Mutating a minibinder against a cupin domain-containing protein

The target is a cupin domain-containing protein, with this sequence: MTNQDDVRSIRAALDSFEEHWSPRRLVSVNDYDVKVAKVQGEFTWHSHPDTDELFLVVSGSLVIQLRDGGGGGPVREVTLRPGEVFVVPRGVQHCPRADAETEIVLFEPRGTVNTGDTPSERTAQLRELD

The starting minibinder has this sequence: SRKERIMAQVQALIQEAMNSGKPNAQNMAEETLAKIEKAEKEYGSAPEGFSELELKIMRGQLRMALSGSA

Structure prediction before any mutation:
């Protein structure tokens, strides 16, 4: 018998936090996590050598800037609207950007999360920005 | 402006922490995140003319770079 308490809502999860760029695990399937996140701003150019990366937009608009392998090619962009998905292939340089707050689903390999009892940051040891 | 210089420095640090994985870059990203969080706590408002939205984005991007996600 299916337990209704095991049902997870993307909308309810997204409504439960305010932090940007802070993915929260919704469910796990096999060796992957389904996570939700709120994003705004332009991240940085990077690539994942061994994993493909899925982006799905729930609300807002996500631009994924892409460069051909090696970084020497022209920048290309794809724009995701609500309900759309895109997979960045492994090894492809990319930089996600959202001009306004955008809600997304990520599909990532398990094992990158913090432990449940450790904060995501180190303690508040102070050093001023310049 | 000082704000613009700080933002550029933070963005460069995010890129280095995300792409190099070197312990020094990651430690500096953690220290920078802690400074932002402390400033917000002590002053109750955004320091150096940063908006709350700008700080929210910066904190999140630093955390993302440290986790290796995205």
């Amino acid at each position: 018998m299916t337990n209704q308490d095991d049902v997870r809502s993307i909308r309810a999860a997204l409504d439960s936090f305010e932090e940007h760029w802070s993915p929260r695990r919704l469910v796990s399937v096999n060796d992957y996590d389904v996570k939700v996140a709120k994003v705004q701003g332009e991240f940085t150019w990077h690539s994942h050598p061994d994993t493909d990366e899925l982006f799905l937009v729930v609300s807002g608009s996500l631009v994924i800037q892409l460069r051909d392998g090696g970084g020497g090619g022209p920048v290309r962009e794809v724009t995701l609207r609500p309900g759309e998905v895109f997979v960045v292939p492994r090894g492809v340089q990319h930089c996600p950007r959202a001009d306004a707050e955008t809600e997304i689903v990520l599909f990532e390999p398990r094992g990158t999360v913090n432990t449940g009892d450790t904060p995501s940051e180190r303690t508040a040891q102070l050093r001023e920005l310049d | 402006s000082r704000k613009e210089r700080i933002m550029a420095q933070v963005q460069a640090l995010i890129q280095e922490a995300m792409n190099s994985g070197k312990p020094n870059a990651q430690n500096m990203a953690e220290e920078t995140l802690a400074k932002i969080e402390k400033a917000e706590k002590e002053y109750g408002s955004a320091p150096e003319g940063f908006s709350e939205l700008e700080l929210k984005i910066m904190r999140g991007q630093l955390r993302m770079a440290l986790s290796g996600s995205a």

All structures and binding outcomes described here are predicted by computation, not measured in a laboratory.

1. Problem: What does Q11N, in the binder's first helix, do to binding? Solution: Predicted affinity decreases, and the starting design remains the current lead. Binder Gln11 hydrogen-bonds to the backbone of target Glu42 and Phe43, whereas the mutant cannot be placed reliably on the target. Asparagine has the same amide on a shorter side chain, so it may fall short of that backbone.

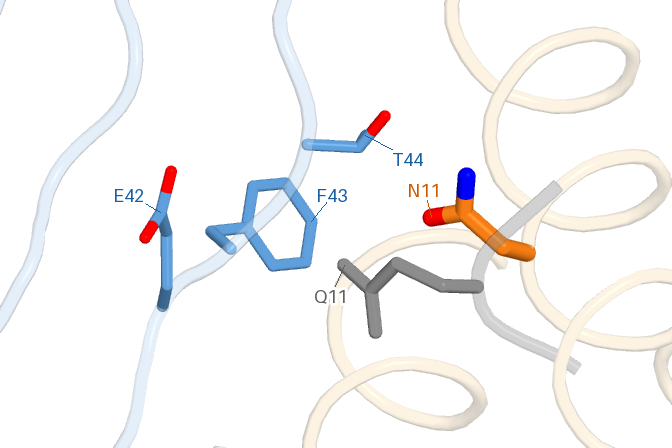
Q11N is shown with the old side chain in gray, the new one in orange, and target Glu42, Phe43 and Thr44 in blue. Only one of the repeated predictions is pictured each time, with dashes for its possible hydrogen bonds; the text goes by what most predictions agree on, which may be fewer bonds.

2. Problem: How does N19E, further along the first helix, fare? Solution: The mutant is expected to be a weaker binder and is dropped. Binder Asn19 hydrogen-bonds to the backbone of target Trp45 and rests against target His46; with glutamate, the binding mode becomes uncertain. One plausible cause is that a charged carboxylate cannot donate a hydrogen bond as an amide can.

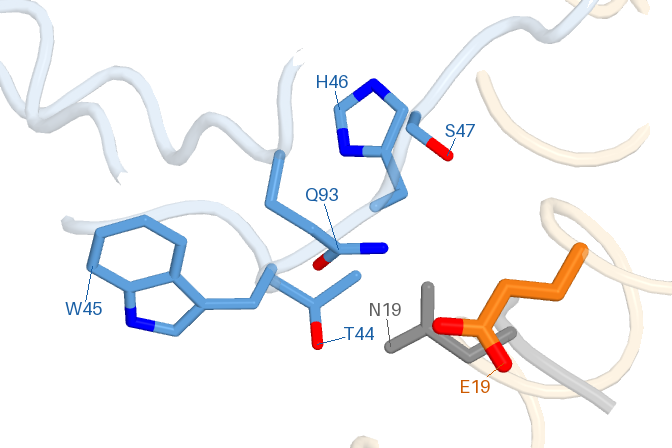
N19E is shown with target Thr44, Trp45, His46, Ser47 and Gln93.

3. Problem: What follows from K35V, in the second helix? Solution: It is predicted to be harmful, so lysine stays. Binder Lys35 has no lasting contact with the target, yet the mutant lacks a dependable pose. The contacts do not explain this, although valine is generally less suited to helices than lysine.

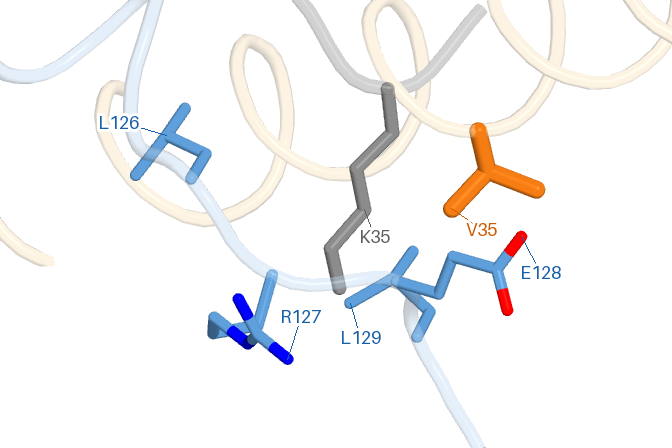
K35V is shown with target Leu126, Arg127, Glu128 and Leu129.

4. Problem: E4R reverses a charge early in the first helix; what is the effect? Solution: The mutant is superior by the score and becomes the current lead. Neither side chain steadily touches the target. Elsewhere, binder Ile14 gains contact with target Phe43, and binder Lys56 stops packing against target Glu18, so any benefit appears to be indirect.

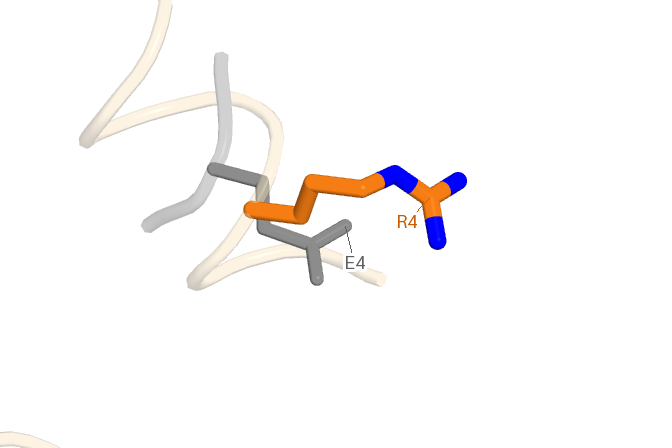
E4R is shown with no target residue close enough to draw.

5. Problem: What happens with A70I, at the binder's C-terminus? Solution: Predicted affinity increases, and the mutation is carried forward. Binder Ala70 touches target Phe43, and its backbone hydrogen-bonds to target His46 and His94. In a shifted pose, Ile70 keeps these contacts, adds a backbone hydrogen bond to target His48, and reaches target Trp21, Phe55 and Leu106. The larger side chain probably fills a hydrophobic pocket that alanine leaves partly empty.

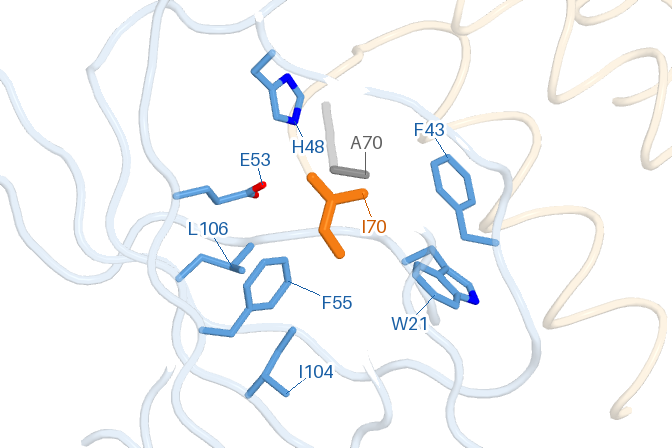
A70I is shown among target Trp21, Phe43, His48, Glu53, Phe55, Ile104 and Leu106.

6. Problem: How does L53K, in the third helix, compare with the current lead? Solution: It is far inferior by the score and is discarded. Binder Leu53 lies against target Gln40, while the lysine mutant has no trustworthy placement. Replacing a hydrophobic side chain with a charged one may disturb this contact or the binder's own packing.

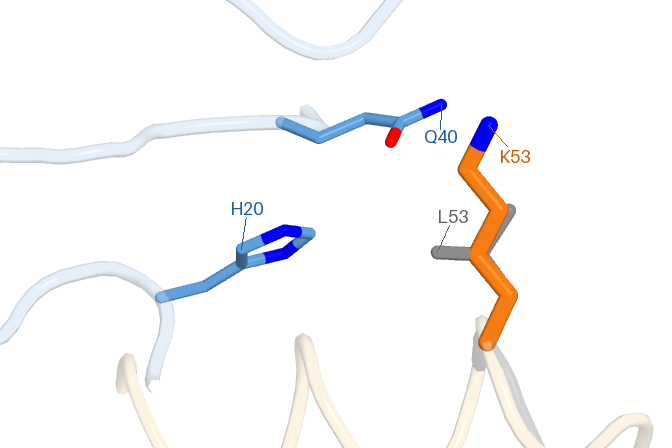
The L53K mutant is laid onto the earlier design's pose, beside target His20 and Gln40.

7. Problem: What comes of shortening an acidic side chain in the second helix with E31D? Solution: The mutation is predicted to be harmless but brings no clear gain, so the current lead keeps Glu31. In this pose neither glutamate nor aspartate holds a contact with the target, which fits the lack of effect.

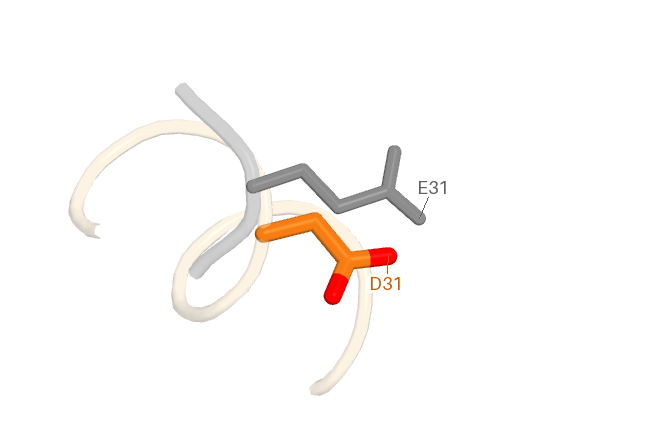
E31D is shown without target residues, as none lies near enough.

8. Problem: What does K22D do in the loop between the first two helices? Solution: The mutant is expected to be a stronger binder and takes over as the current lead. Neither residue engages the target consistently, but the pose moves. Binder Asn24 now meets target His46 and hydrogen-bonds to the backbone of target Ser47, while binder Asn27 bonds to the backbone of target Trp45. Binder Ile14 leaves target Phe43 and Thr44, and binder Gln15 also leaves that threonine. The gain may come from the second helix replacing the first along this target loop.

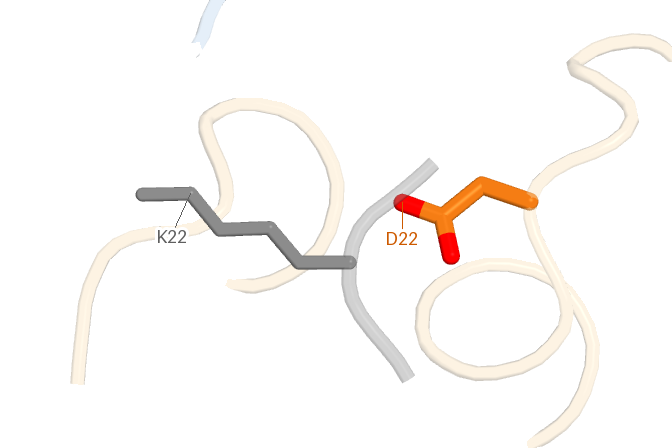
K22D is shown with the old binder laid onto the new pose and no target residue within drawing range.

9. Problem: How does M28L, in the second helix, affect binding? Solution: Predicted affinity decreases, and methionine is retained. Binder Met28 lies across target Phe43 and Thr44, but leucine reaches only the threonine. New contacts from binder Ser67 to target Asn114 and from binder Ile70 to target Leu106 apparently do not compensate. Methionine's longer, flexible chain may be what reaches the aromatic ring.

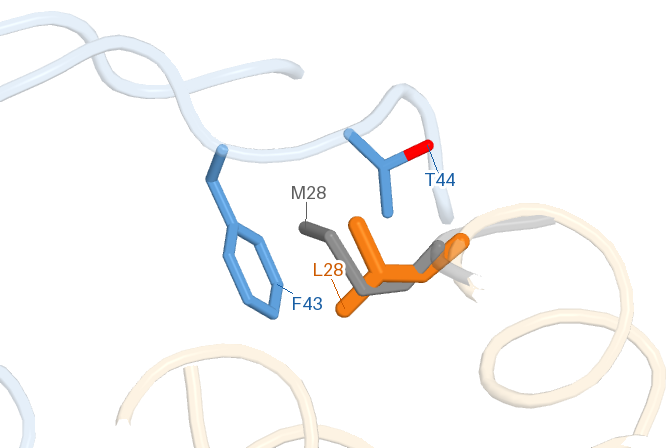
M28L is shown beside target Phe43 and Thr44.

10. Problem: What does E31D do when made in the current lead, which carries K22D? Solution: It is predicted to be helpful and is adopted. Binder Glu31 now hydrogen-bonds to target Thr44, and Asp31 does too. With aspartate, binder Asn27 also packs against that threonine and bonds to it through its own backbone. The shorter side chain may draw the helix closer, which suggests that a neutral mutation can matter once its position joins the interface.

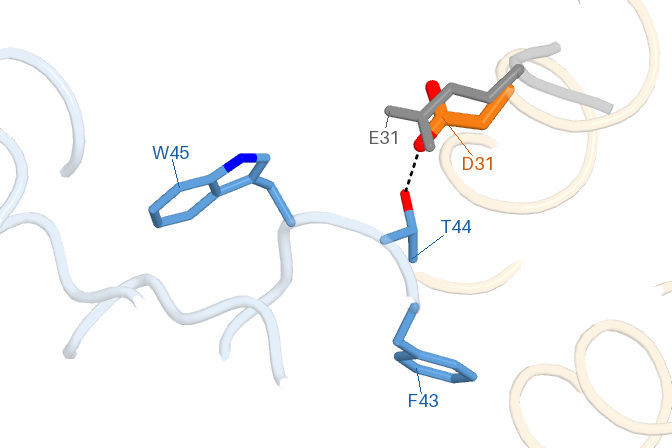
E31D is shown beside target Phe43, Thr44 and Trp45.

11. Problem: What is the result of Y43D, late in the second helix? Solution: The mutant is inferior by the score and is set aside. Binder position 43 makes no stable target contact with either residue, but the pose changes, and binder Ile70 trades target Pro96 for target Leu106. The contacts give no clear cause; tyrosine may help support the binder's fold.

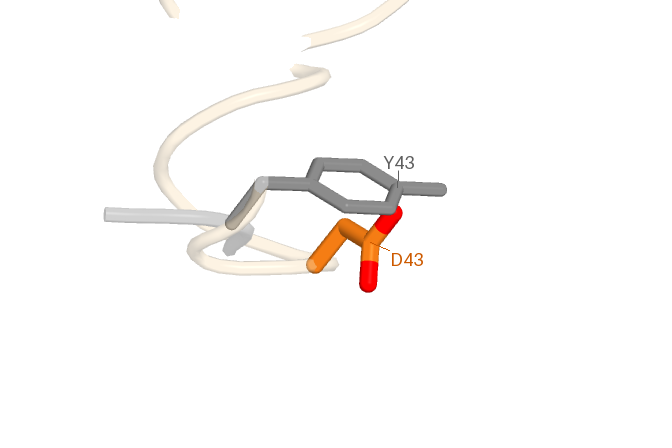
Y43D is shown with the old binder laid onto the new pose and no target residue nearby to draw.

12. Problem: What happens when I70A restores the original C-terminal residue? Solution: Predicted affinity decreases sharply, so Ile70 stays. Isoleucine nestles among target Trp21, Phe43, Phe55 and Pro96, with backbone hydrogen bonds to target His46, Glu53 and His94. Of these partners, alanine keeps only Phe43 and His46. The pose also shifts: binder Ile14 and Met18 return to the target, while binder Asn24 and Asn27 lose contacts. Filling the pocket thus seems to help hold the whole arrangement.

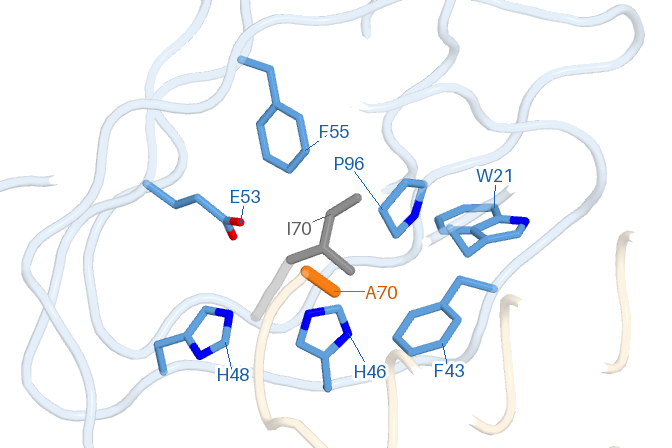
I70A is shown among target Trp21, Phe43, His46, His48, Glu53, Phe55 and Pro96.

13. Problem: How does L53K fare in the current lead's pose? Solution: It is again predicted to be very harmful and is rejected. Binder Leu53 now only grazes target His20 and Gln40, yet lysine still leaves the complex without a reliable pose. So slight a contact hardly explains the loss, hinting at a role for leucine within the binder.

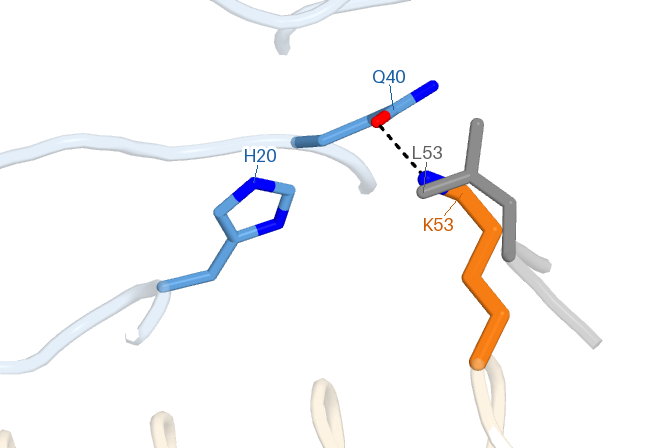
L53K is shown beside target His20 and Gln40.

14. Problem: What does Q61F, in the third helix, do? Solution: The mutant is expected to be a much weaker binder and is not kept. Binder Gln61 sits against target Trp21 and Phe43 and hydrogen-bonds to the backbone of target Glu42. No convincing complex emerges with phenylalanine, whose side chain cannot form that bond and may be too bulky.

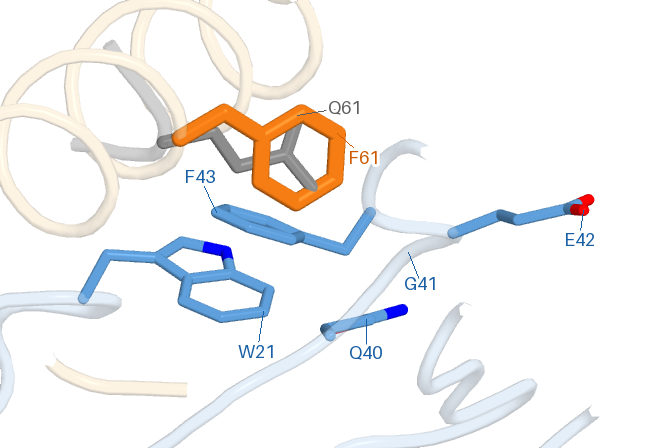
Q61F is shown with target Trp21, Gln40, Gly41, Glu42 and Phe43.

15. Problem: What is the effect of L13H, in the first helix? Solution: The mutant is far inferior by the score, and the current lead stands. The pose moves, although neither residue maintains contact with the target. Leucine may help pack the binder's helices in a way that polar histidine cannot, but the interface contacts do not establish this.

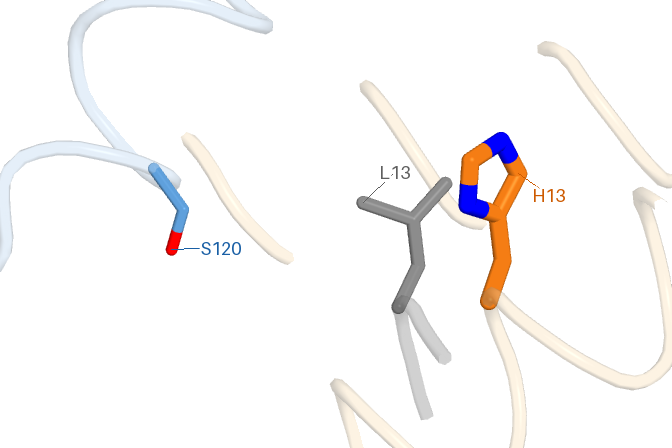
L13H is shown with target Ser120.

16. Problem: How does Q61R, which puts a positive charge in the third helix, compare? Solution: Predicted affinity decreases greatly, and glutamine is retained. Like glutamine, arginine touches target Trp21 and Phe43 and bonds to the backbone of target Glu42. Binder Asn27 loses its backbone hydrogen bond to target Thr44, which seems too little to explain the drop. Arginine's size or charge may suit the site poorly.

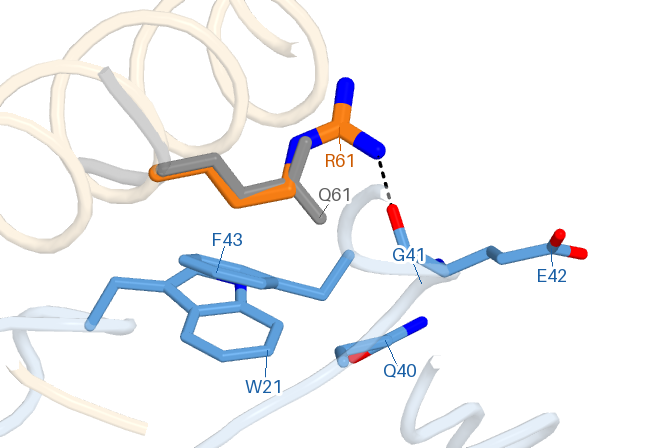
Q61R is shown with target Trp21, Gln40, Gly41, Glu42 and Phe43.

17. Problem: What follows from E16H, in the first helix? Solution: Predicted affinity is about the same, and the mutation is not adopted. Binder Glu16 brushes target Thr123, and histidine just as lightly brushes target Arg122. This peripheral position appears to contribute little with either residue.

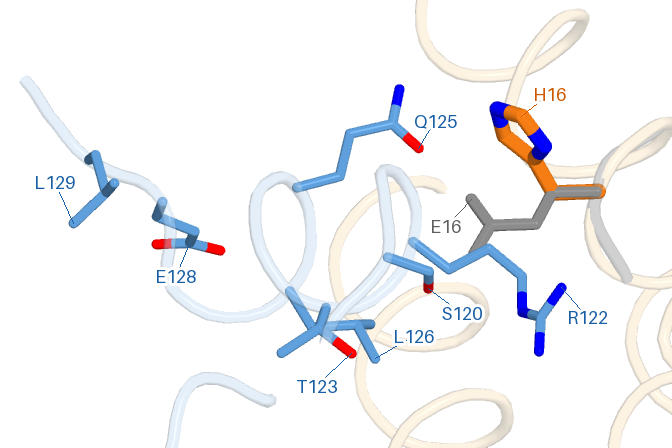
E16H is shown with nearby target residues, including Ser120, Arg122 and Thr123.

18. Problem: What happens with Q61Y, in the third helix? Solution: It is predicted to be very harmful, so the current lead is unchanged. Where binder Gln61 fits against target Trp21, Glu42 and Phe43, tyrosine yields no credible pose, despite having a hydroxyl that can hydrogen-bond. Phenylalanine, arginine and tyrosine are all larger than glutamine, so limited room could account for each result.

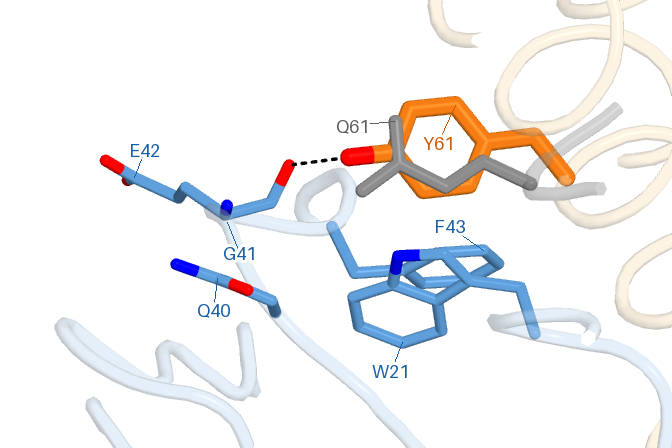
Q61Y is shown with target Trp21, Gln40, Gly41, Glu42 and Phe43.

19. Problem: How does Q15S, in the first helix, turn out? Solution: The mutant is inferior by the score and is left behind. Binder Gln15 has no persistent target contact, whereas serine touches and hydrogen-bonds to target Thr44. The pose shifts, bringing binder Ile14 and Met18 back to target Phe43. Meanwhile binder Asn24 loses target His46 and Ser47, and binder Asn27 loses its backbone bond to target Thr44. The new hydrogen bond seems to come at the expense of a more favorable arrangement.

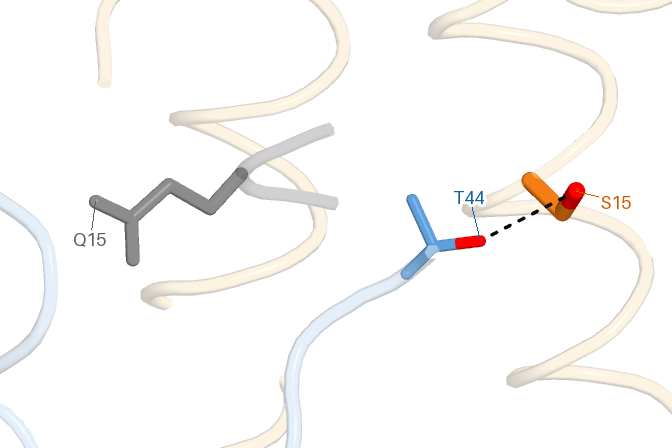
Q15S is shown beside target Thr44, with the old binder laid onto the new pose.

The best design overall is E4R+K22D+E31D+A70I. It is far superior to the start by the score, and its interface is predicted with confidence.

Its sequence is: SRKRRIMAQVQALIQEAMNSGDPNAQNMAEDTLAKIEKAEKEYGSAPEGFSELELKIMRGQLRMALSGSI

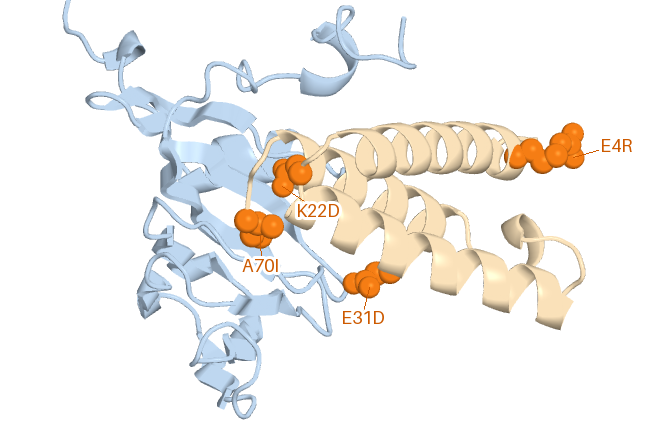
The final complex is shown with the target in pale blue, the binder in pale orange, and the side chains that differ from the start as orange spheres.

The predictions favor a binder that anchors its C-terminus in the pocket formed by target Trp21, Phe43, Phe55 and Pro96. Binder position 70 does better with hydrophobic isoleucine than with small alanine. Its backbone bonds to target His46, Glu53 and His94, while binder Ser69 bonds to target Glu108. In the third helix, the favored residue at position 61 is glutamine, a slender amide that lies against the target's aromatic rings and reaches the backbone of target Glu42. Hydrophobic residues flank it, with binder Ile57 on target His20 and Gln40, and binder Met64 on target Trp21 and Pro23.

Along the target loop from Phe43 to Ser47, the predictions favor the binder's second helix, with short polar side chains at Asn24, Asn27 and Asp31 and a flexible hydrophobic one at Met28. Binder Arg4 and Asp22 appear to help indirectly. The predictions disfavor larger residues at binder position 61, polar or charged replacements for binder Leu13 and Leu53, and mutations that bring the first helix back onto the target loop at the expense of the second.